# Side-chain swaps in a minibinder against a dienelactone hydrolase domain

The target is a dienelactone hydrolase domain-containing protein from the Terrabacteria group.

Target sequence: MPLTKEVTTIASVPALLYFHTSRETCAERGTVLLYHGFGGDKEKIEANSISLAQAGFLVISLDAIGHGQRRFPHFAEMFNDERWAREPEATEAHYLTIVRQTAAEVPMIVDELLSCGWAHPERLGIGGISMGGEITYAAIVNEPRLRVATPILGSPEWELPWPESPHRHAERFFPVALFSQAAEKDEAVPARSIRAFHEQLAPLYATAPDRLCYLEYPDVGHRLLPHLWEPSRQHMVAWFERFLKAEGLPV

Starting binder: MIIIHIFESPEGNDIFADVKVGDKSQNVRLSKDNIDEVDDVDFDDFSEEDRERIKRLLKDRMEFLSSSR

Computed backbone of the complex, before any changes:
Amino acid sequence: MPLTKEVTTIASVPALLYFHTSRETCAERGTVLLYHGFGGDKEKIEANSISLAQAGFLVISLDAIGHGQRRFPHFAEMFNDERWAREPEATEAHYLTIVRQTAAEVPMIVDELLSCGWAHPERLGIGGISMGGEITYAAIVNEPRLRVATPILGSPEWELPWPESPHRHAERFFPVALFSQAAEKDEAVPARSIRAFHEQLAPLYATAPDRLCYLEYPDVGHRLLPHLWEPSRQHMVAWFERFLKAEGLPV
Amino acid sequence: MIIIHIFESPEGNDIFADVKVGDKSQNVRLSKDNIDEVDDVDFDDFSEEDRERIKRLLKDRMEFLSSSR
């Protein structure tokens, strides 16, 4: 059965829809928001979008603020090696503003999806890679209707000590079924920060410990070995298949 | 409180699990192909109650990762 890919806008955010049968059938199965990495766009996470759509989900890949169809006109002047070296704190603040503001859009996106019948209120999921993983953690803090989340190679602990950093809001996470994938040698996004956050979450998940899972890939960095990307996608899909369904939340 | 961190080897069939309860920890080596292997692991340093909970949770993780379901 051919997969449908459509260009659209949701709550004024540029998006791509991916679904295998119909929007109504897939939305009843579950709706998954996906966010790309820094400097990318909604087209760059297509392999994950396709894998999830083939599993029967309605997948919505979104451009982050300042990216893709809403790319800042001077993106390359705002973010380059010279800026990171010369003004590391200011450049990081611009990066984190993108993460914070993009995650802040999620409630309005969910509102529109529910109103147009493109989501079931109990079957909303979110995921992303790198910056998209960081957006994923932040979105959980902002949007309590999310049920399942799969951040990949992103940190819940921001490098600047902002109060909005997701690791400061662990109480907002249970009962989201959270599966984090990390790389041991990742120098851009340290695995230890993700692992520490999962240790912080563990007592909060005591009544449903199966809803919290941490996976680390040994001896690889931020760019996984080429053959690991397919397993990482399969793990992501399996997590949504397991937890994104119309059942009650743990008590 | 049980903490389990999974380390999936990029090559081969090995899964390593770092299991912690309070101050006690144990690293175990498991095969992706044999979830029931968990029942044979000796978790000597943990209480009997914790050992049963650890085994149940670890089998759940292994089953999920195998994608065999």

The structures and binding effects described here, however believable, were all computed and never measured.

## The second helix and the N-terminus

The first variant, L57I/F64H, came out far behind the starting design in the prediction. In the binder's second helix, L57 had rested on target P209 and D210, while F64 had filled a largely hydrophobic patch formed by F179, C213, H235, A238 and W239. The variant could not be placed reliably on the target. A polar histidine may have suited that patch poorly, but either swap could have been responsible.

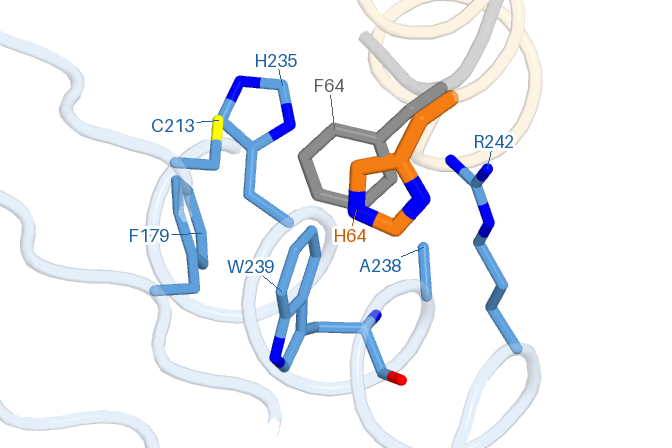
F64H overlaid on the earlier pose near target F179, C213, H235, A238 and W239, with the old side chain gray, the new one orange and target residues blue. In every panel, a dashed line is a polar contact in that particular model; the text follows the consensus of the predictions, so the two can differ.

M1G/I3N was predicted to improve binding and became the current lead. Binder M1 had lain against target A202 and P203, which glycine only grazed. In the first strand, N3 kept the contacts I3 had made with target E199 and A202, and an amide plausibly made a better neighbor for the glutamate. The gain came despite a lost hydrogen bond between the binder's P10 backbone and target H227, and neither swap was tested alone.

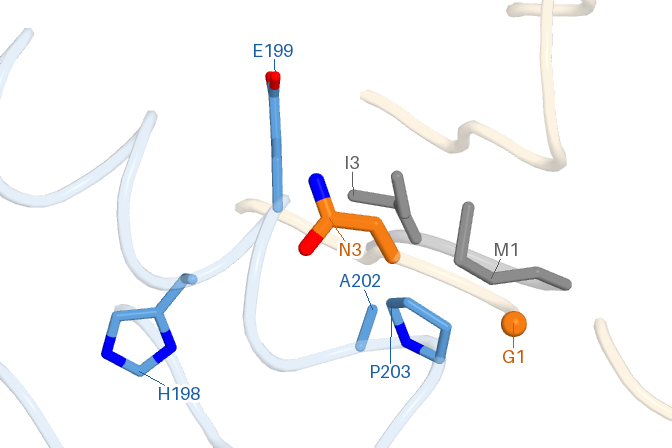
M1G/I3N beside target H198, E199, A202 and P203.

With D60S, the variant ranked far lower than the current lead. D60, in the binder's second helix, had formed a salt bridge with target R242. Serine, short and uncharged, could not replace it, and no dependable pose emerged, suggesting that the charge pair helped anchor the helix.

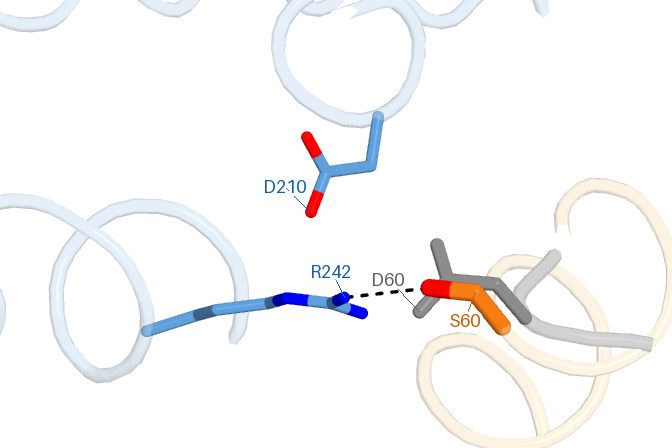
D60S with target D210 and R242.

F64I weakened the modelled interaction. Phenylalanine had touched target F179, A238 and W239, but isoleucine reached only W239. Binder S68 also lost its packing and hydrogen bond with target H235, so the effect seemed to spread along the helix.

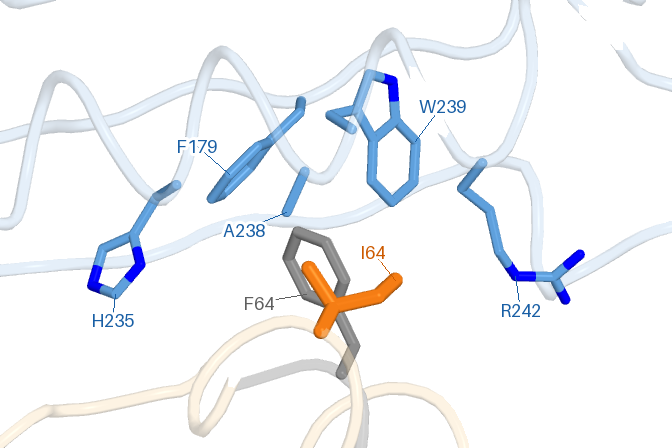
F64I among target F179, H235, A238, W239 and R242.

## The first strand and the helix alongside it

E8A came out ahead in the prediction and joined M1G/I3N in the current lead. Alanine gave up the glutamate's hydrogen bond to target H235 but kept the backbone pairing with E216. Meanwhile, binder H5 gained a hydrogen bond to the backbone of target R195, and binder S9 and P10 settled against P218 and Y217, respectively. Removing a long, charged side chain may have let the strand and the following loop sit closer.

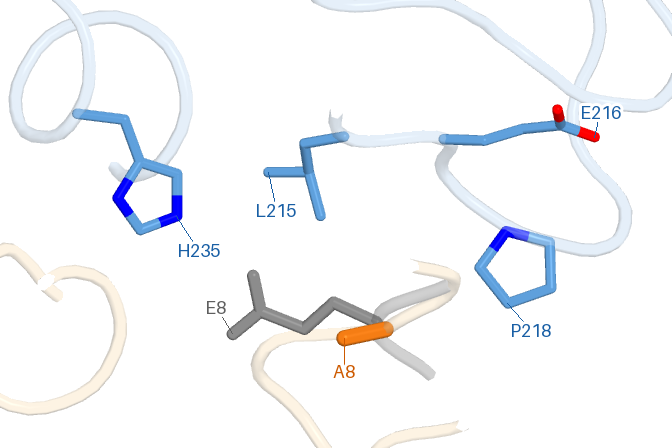
E8A near target L215, E216, P218 and H235.

Repeated on this new background, F64I was predicted to destabilize the complex severely. Isoleucine touched target A238, W239 and R242 but missed F179. The binder's S68 again let go of H235, and its H5 lost the new bond to R195. A compact, branched side chain apparently could not stand in for a broad ring.

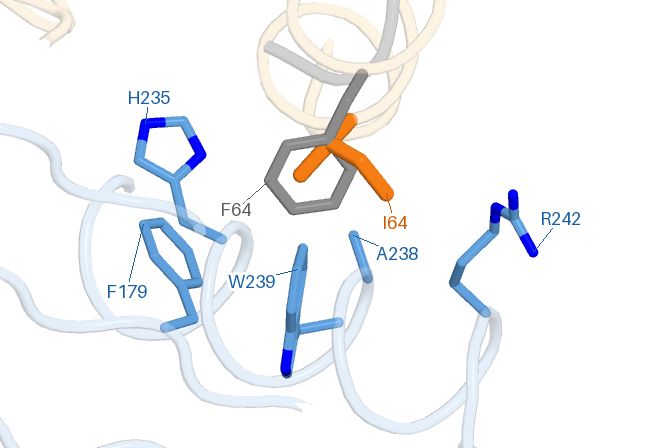
F64I on the E8A background, with target F179, A238, W239 and R242.

## The edges of the interface and the helical face

G1Q ranked lower than the current lead. The binder's terminal glycine had only brushed target A202, P203 and A206, whereas Q1 made a backbone hydrogen bond with A202. The contacts did not explain the decline, which showed that an added hydrogen bond need not mean a better design.

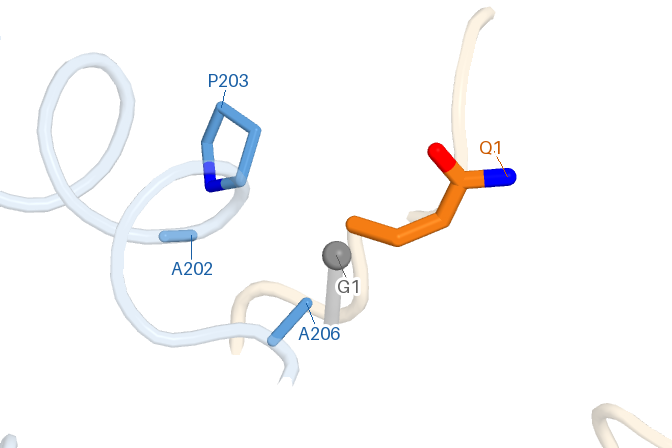
G1Q next to target A202, P203 and A206.

The modelled interaction also got weaker with S9E/K20S. In the binder's loop, E9 lay against target P218 as serine had. In its second strand, S20 lost the lysine's salt bridge to target E199 and found no lasting partner. Binder E11 also left H227, and the H5 bond to R195 disappeared. The missing salt bridge was a plausible cause, though the swaps were not separated.

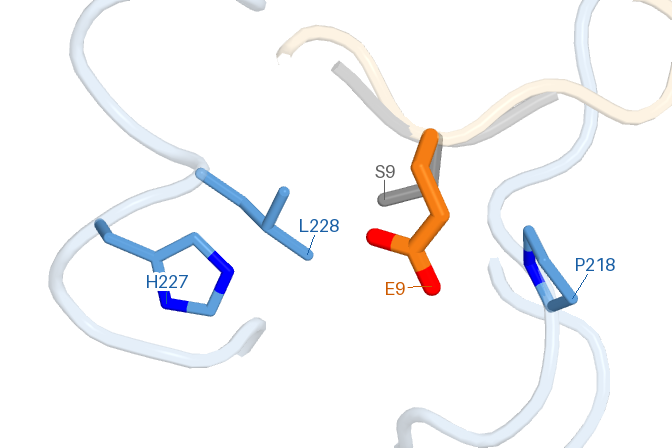
S9E with target P218, H227 and L228.

F64W/S68H was predicted to impair binding heavily. Tryptophan kept the contacts with target F179, A238 and W239 and added C213. Further along the binder's helix, H68 lost the serine's packing and hydrogen bond with H235 and merely skimmed Q234. The H5 bond to R195 was absent too. Either larger ring might have crowded the helix, so tryptophan alone could not be blamed.

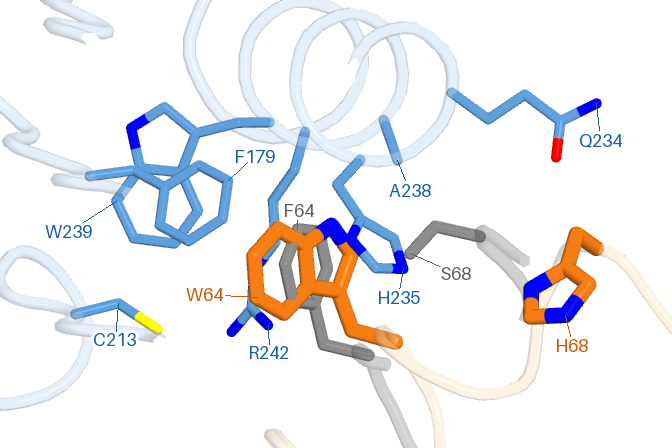
F64W/S68H facing target F179, C213, Q234, H235, A238 and W239.

On its own, L57I fell far behind in the prediction. Isoleucine retained target P209 but lost D210, while binder N3 came away from A202 and H5 lost its bond to R195. Isoleucine branches nearer the backbone than leucine and favors helices less, which may have shifted the fit. This swap could therefore have contributed to the first variant's result.

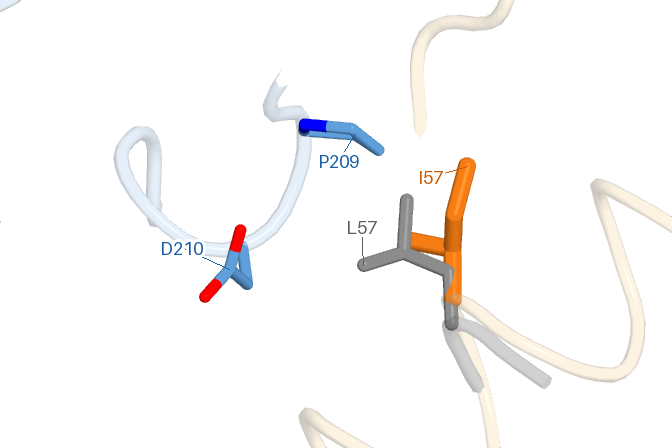
L57I against target P209 and D210.

## The start of the first strand

N3E was predicted to destabilize the complex. Glutamate still lay against target E199 and A202, but it now put a negative charge beside E199, making repulsion the likely cost. Binder H5 again lost its bond to R195.

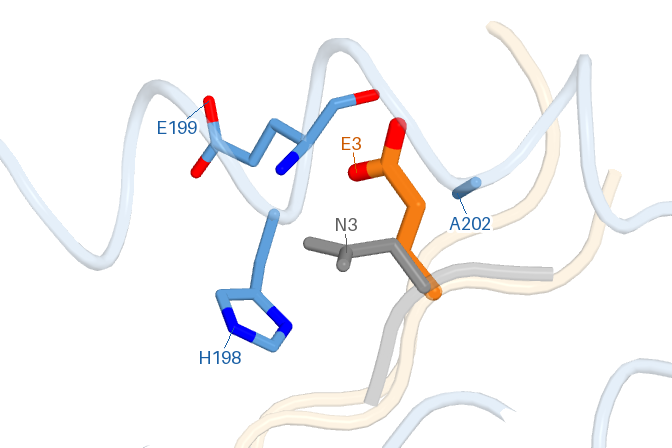
N3E near target H198, E199 and A202.

Next door, I2F ranked much lower. Both side chains at this binder loop position made only glancing contact with target A202, so the contacts offered little explanation. The H5 bond to R195 vanished, but it had done so after several unrelated swaps and may simply have been fragile.

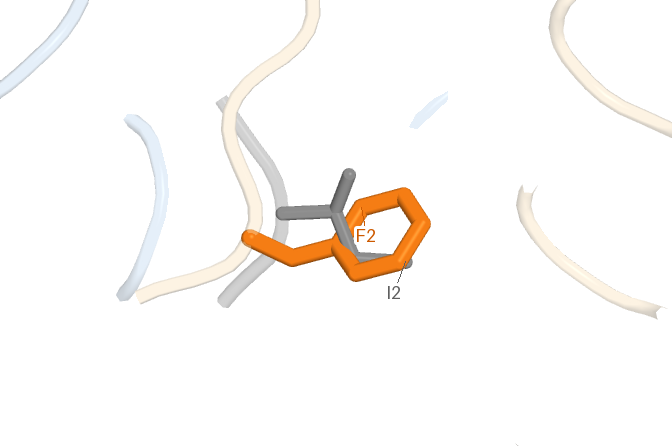
I2F, with no target residue near enough to be drawn.

## The middle of the helix and the loop after the first strand

R61H made the modelled interaction stronger and was carried into the current lead. In the binder's second helix, arginine had hydrogen-bonded to the backbones of target P209 and L212 and leaned on C213, but it had also sat near the positive R242. Histidine kept the L212 bond and the C213 contact, and binder F64 now reached C213 too. A mostly neutral ring probably relieved repulsion, outweighing the lost P209 bond and the approach of binder D60 to the like-charged D210.

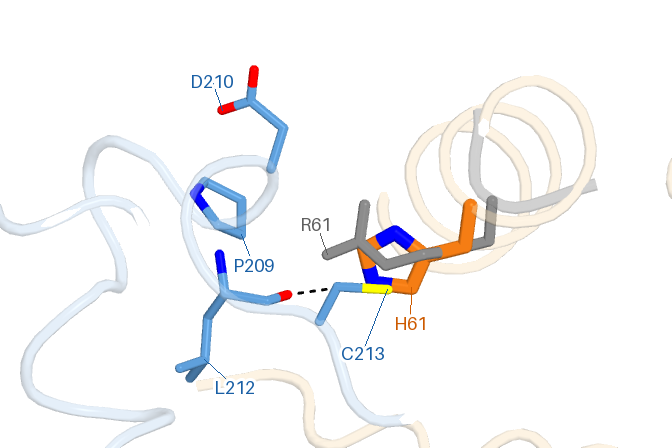
R61H with target P209, D210, L212 and C213.

Tried with H61 in place, F64I came out far behind in the prediction. Isoleucine touched target F179, A238, W239 and R242 but not C213. New contacts from binder E11 to L228, R53 to the A206 backbone and D60 to R242 did not compensate. H5 lost its bond to R195, and S68 parted from H235 as in every F64I variant, suggesting that phenylalanine helped position the end of the helix.

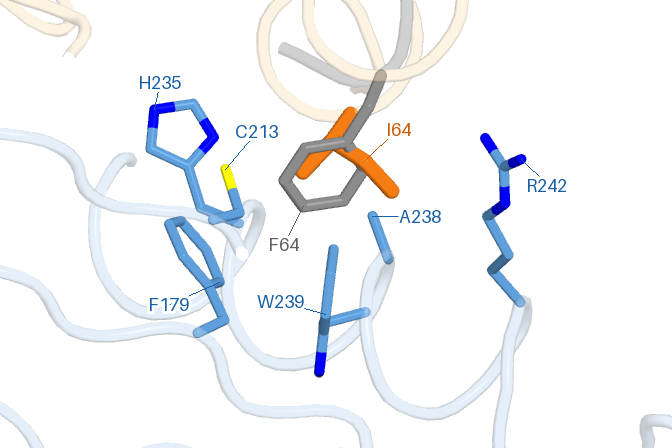
F64I on the R61H background, with target F179, C213, A238, W239 and R242.

P10Q was predicted to impair binding sharply. In the binder's loop, proline had nestled against target Y217, L228 and P231, and glutamine traded all of that for a hydrogen bond to the P218 backbone. Binder A8 gained contact with Y217, but S9 left P218, and the bonds from E11 to H227 and H5 to R195 were lost. Proline likely supplied both a nonpolar surface and the stiffness that shaped the loop.

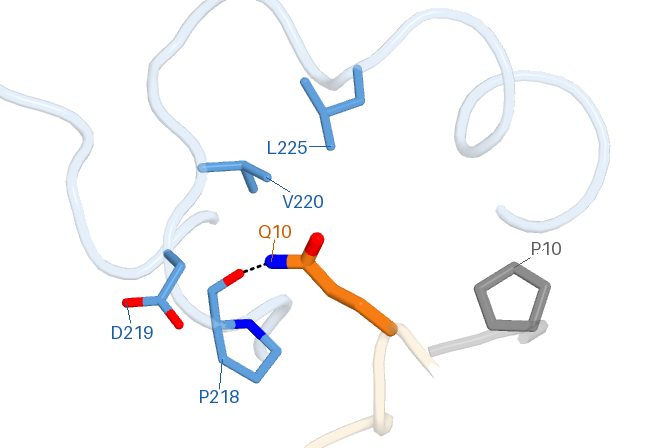
P10Q near target P218, D219, V220 and L225, with the old binder overlaid on the new pose.

## The whole interface

The best design carried M1G/I3N/E8A/R61H. It ranked far higher than the start, with a confidently predicted interface.

Final binder: GINIHIFASPEGNDIFADVKVGDKSQNVRLSKDNIDEVDDVDFDDFSEEDRERIKRLLKDHMEFLSSSR

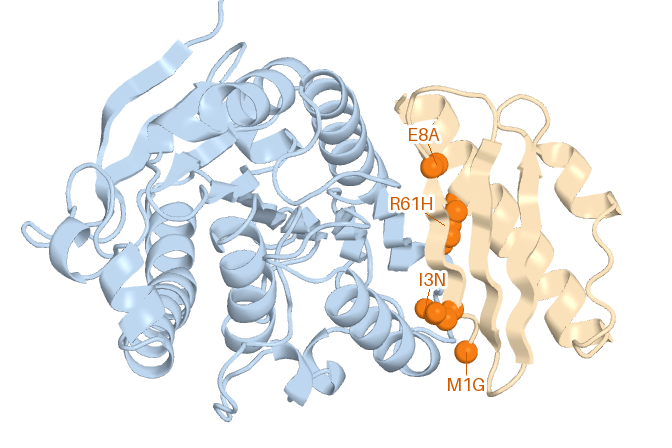
The final complex, with the target pale blue, the binder pale orange and the side chains that differ from the start as orange spheres.

The predictions favored a binder strand that paired with the target's Y214 to E216 backbone through I6 and a small A8, followed by P10 against target Y217, L228 and P231. On the binder's helix, they favored leucine at 57, an acid at 60 for target R242, histidine over arginine at 61, and phenylalanine at 64 for the patch around target F179 and W239. Near the N-terminus, they preferred glycine at 1 and a neutral amide at 3. Binder K20 opposite E199 and S68 against H235 also looked worth keeping, though each was changed only alongside another swap.

The modelled results argued against isoleucine at binder positions 57 and 64, phenylalanine at 2, like charges beside target E199 or R242, and trading the loop's proline packing for a hydrogen bond.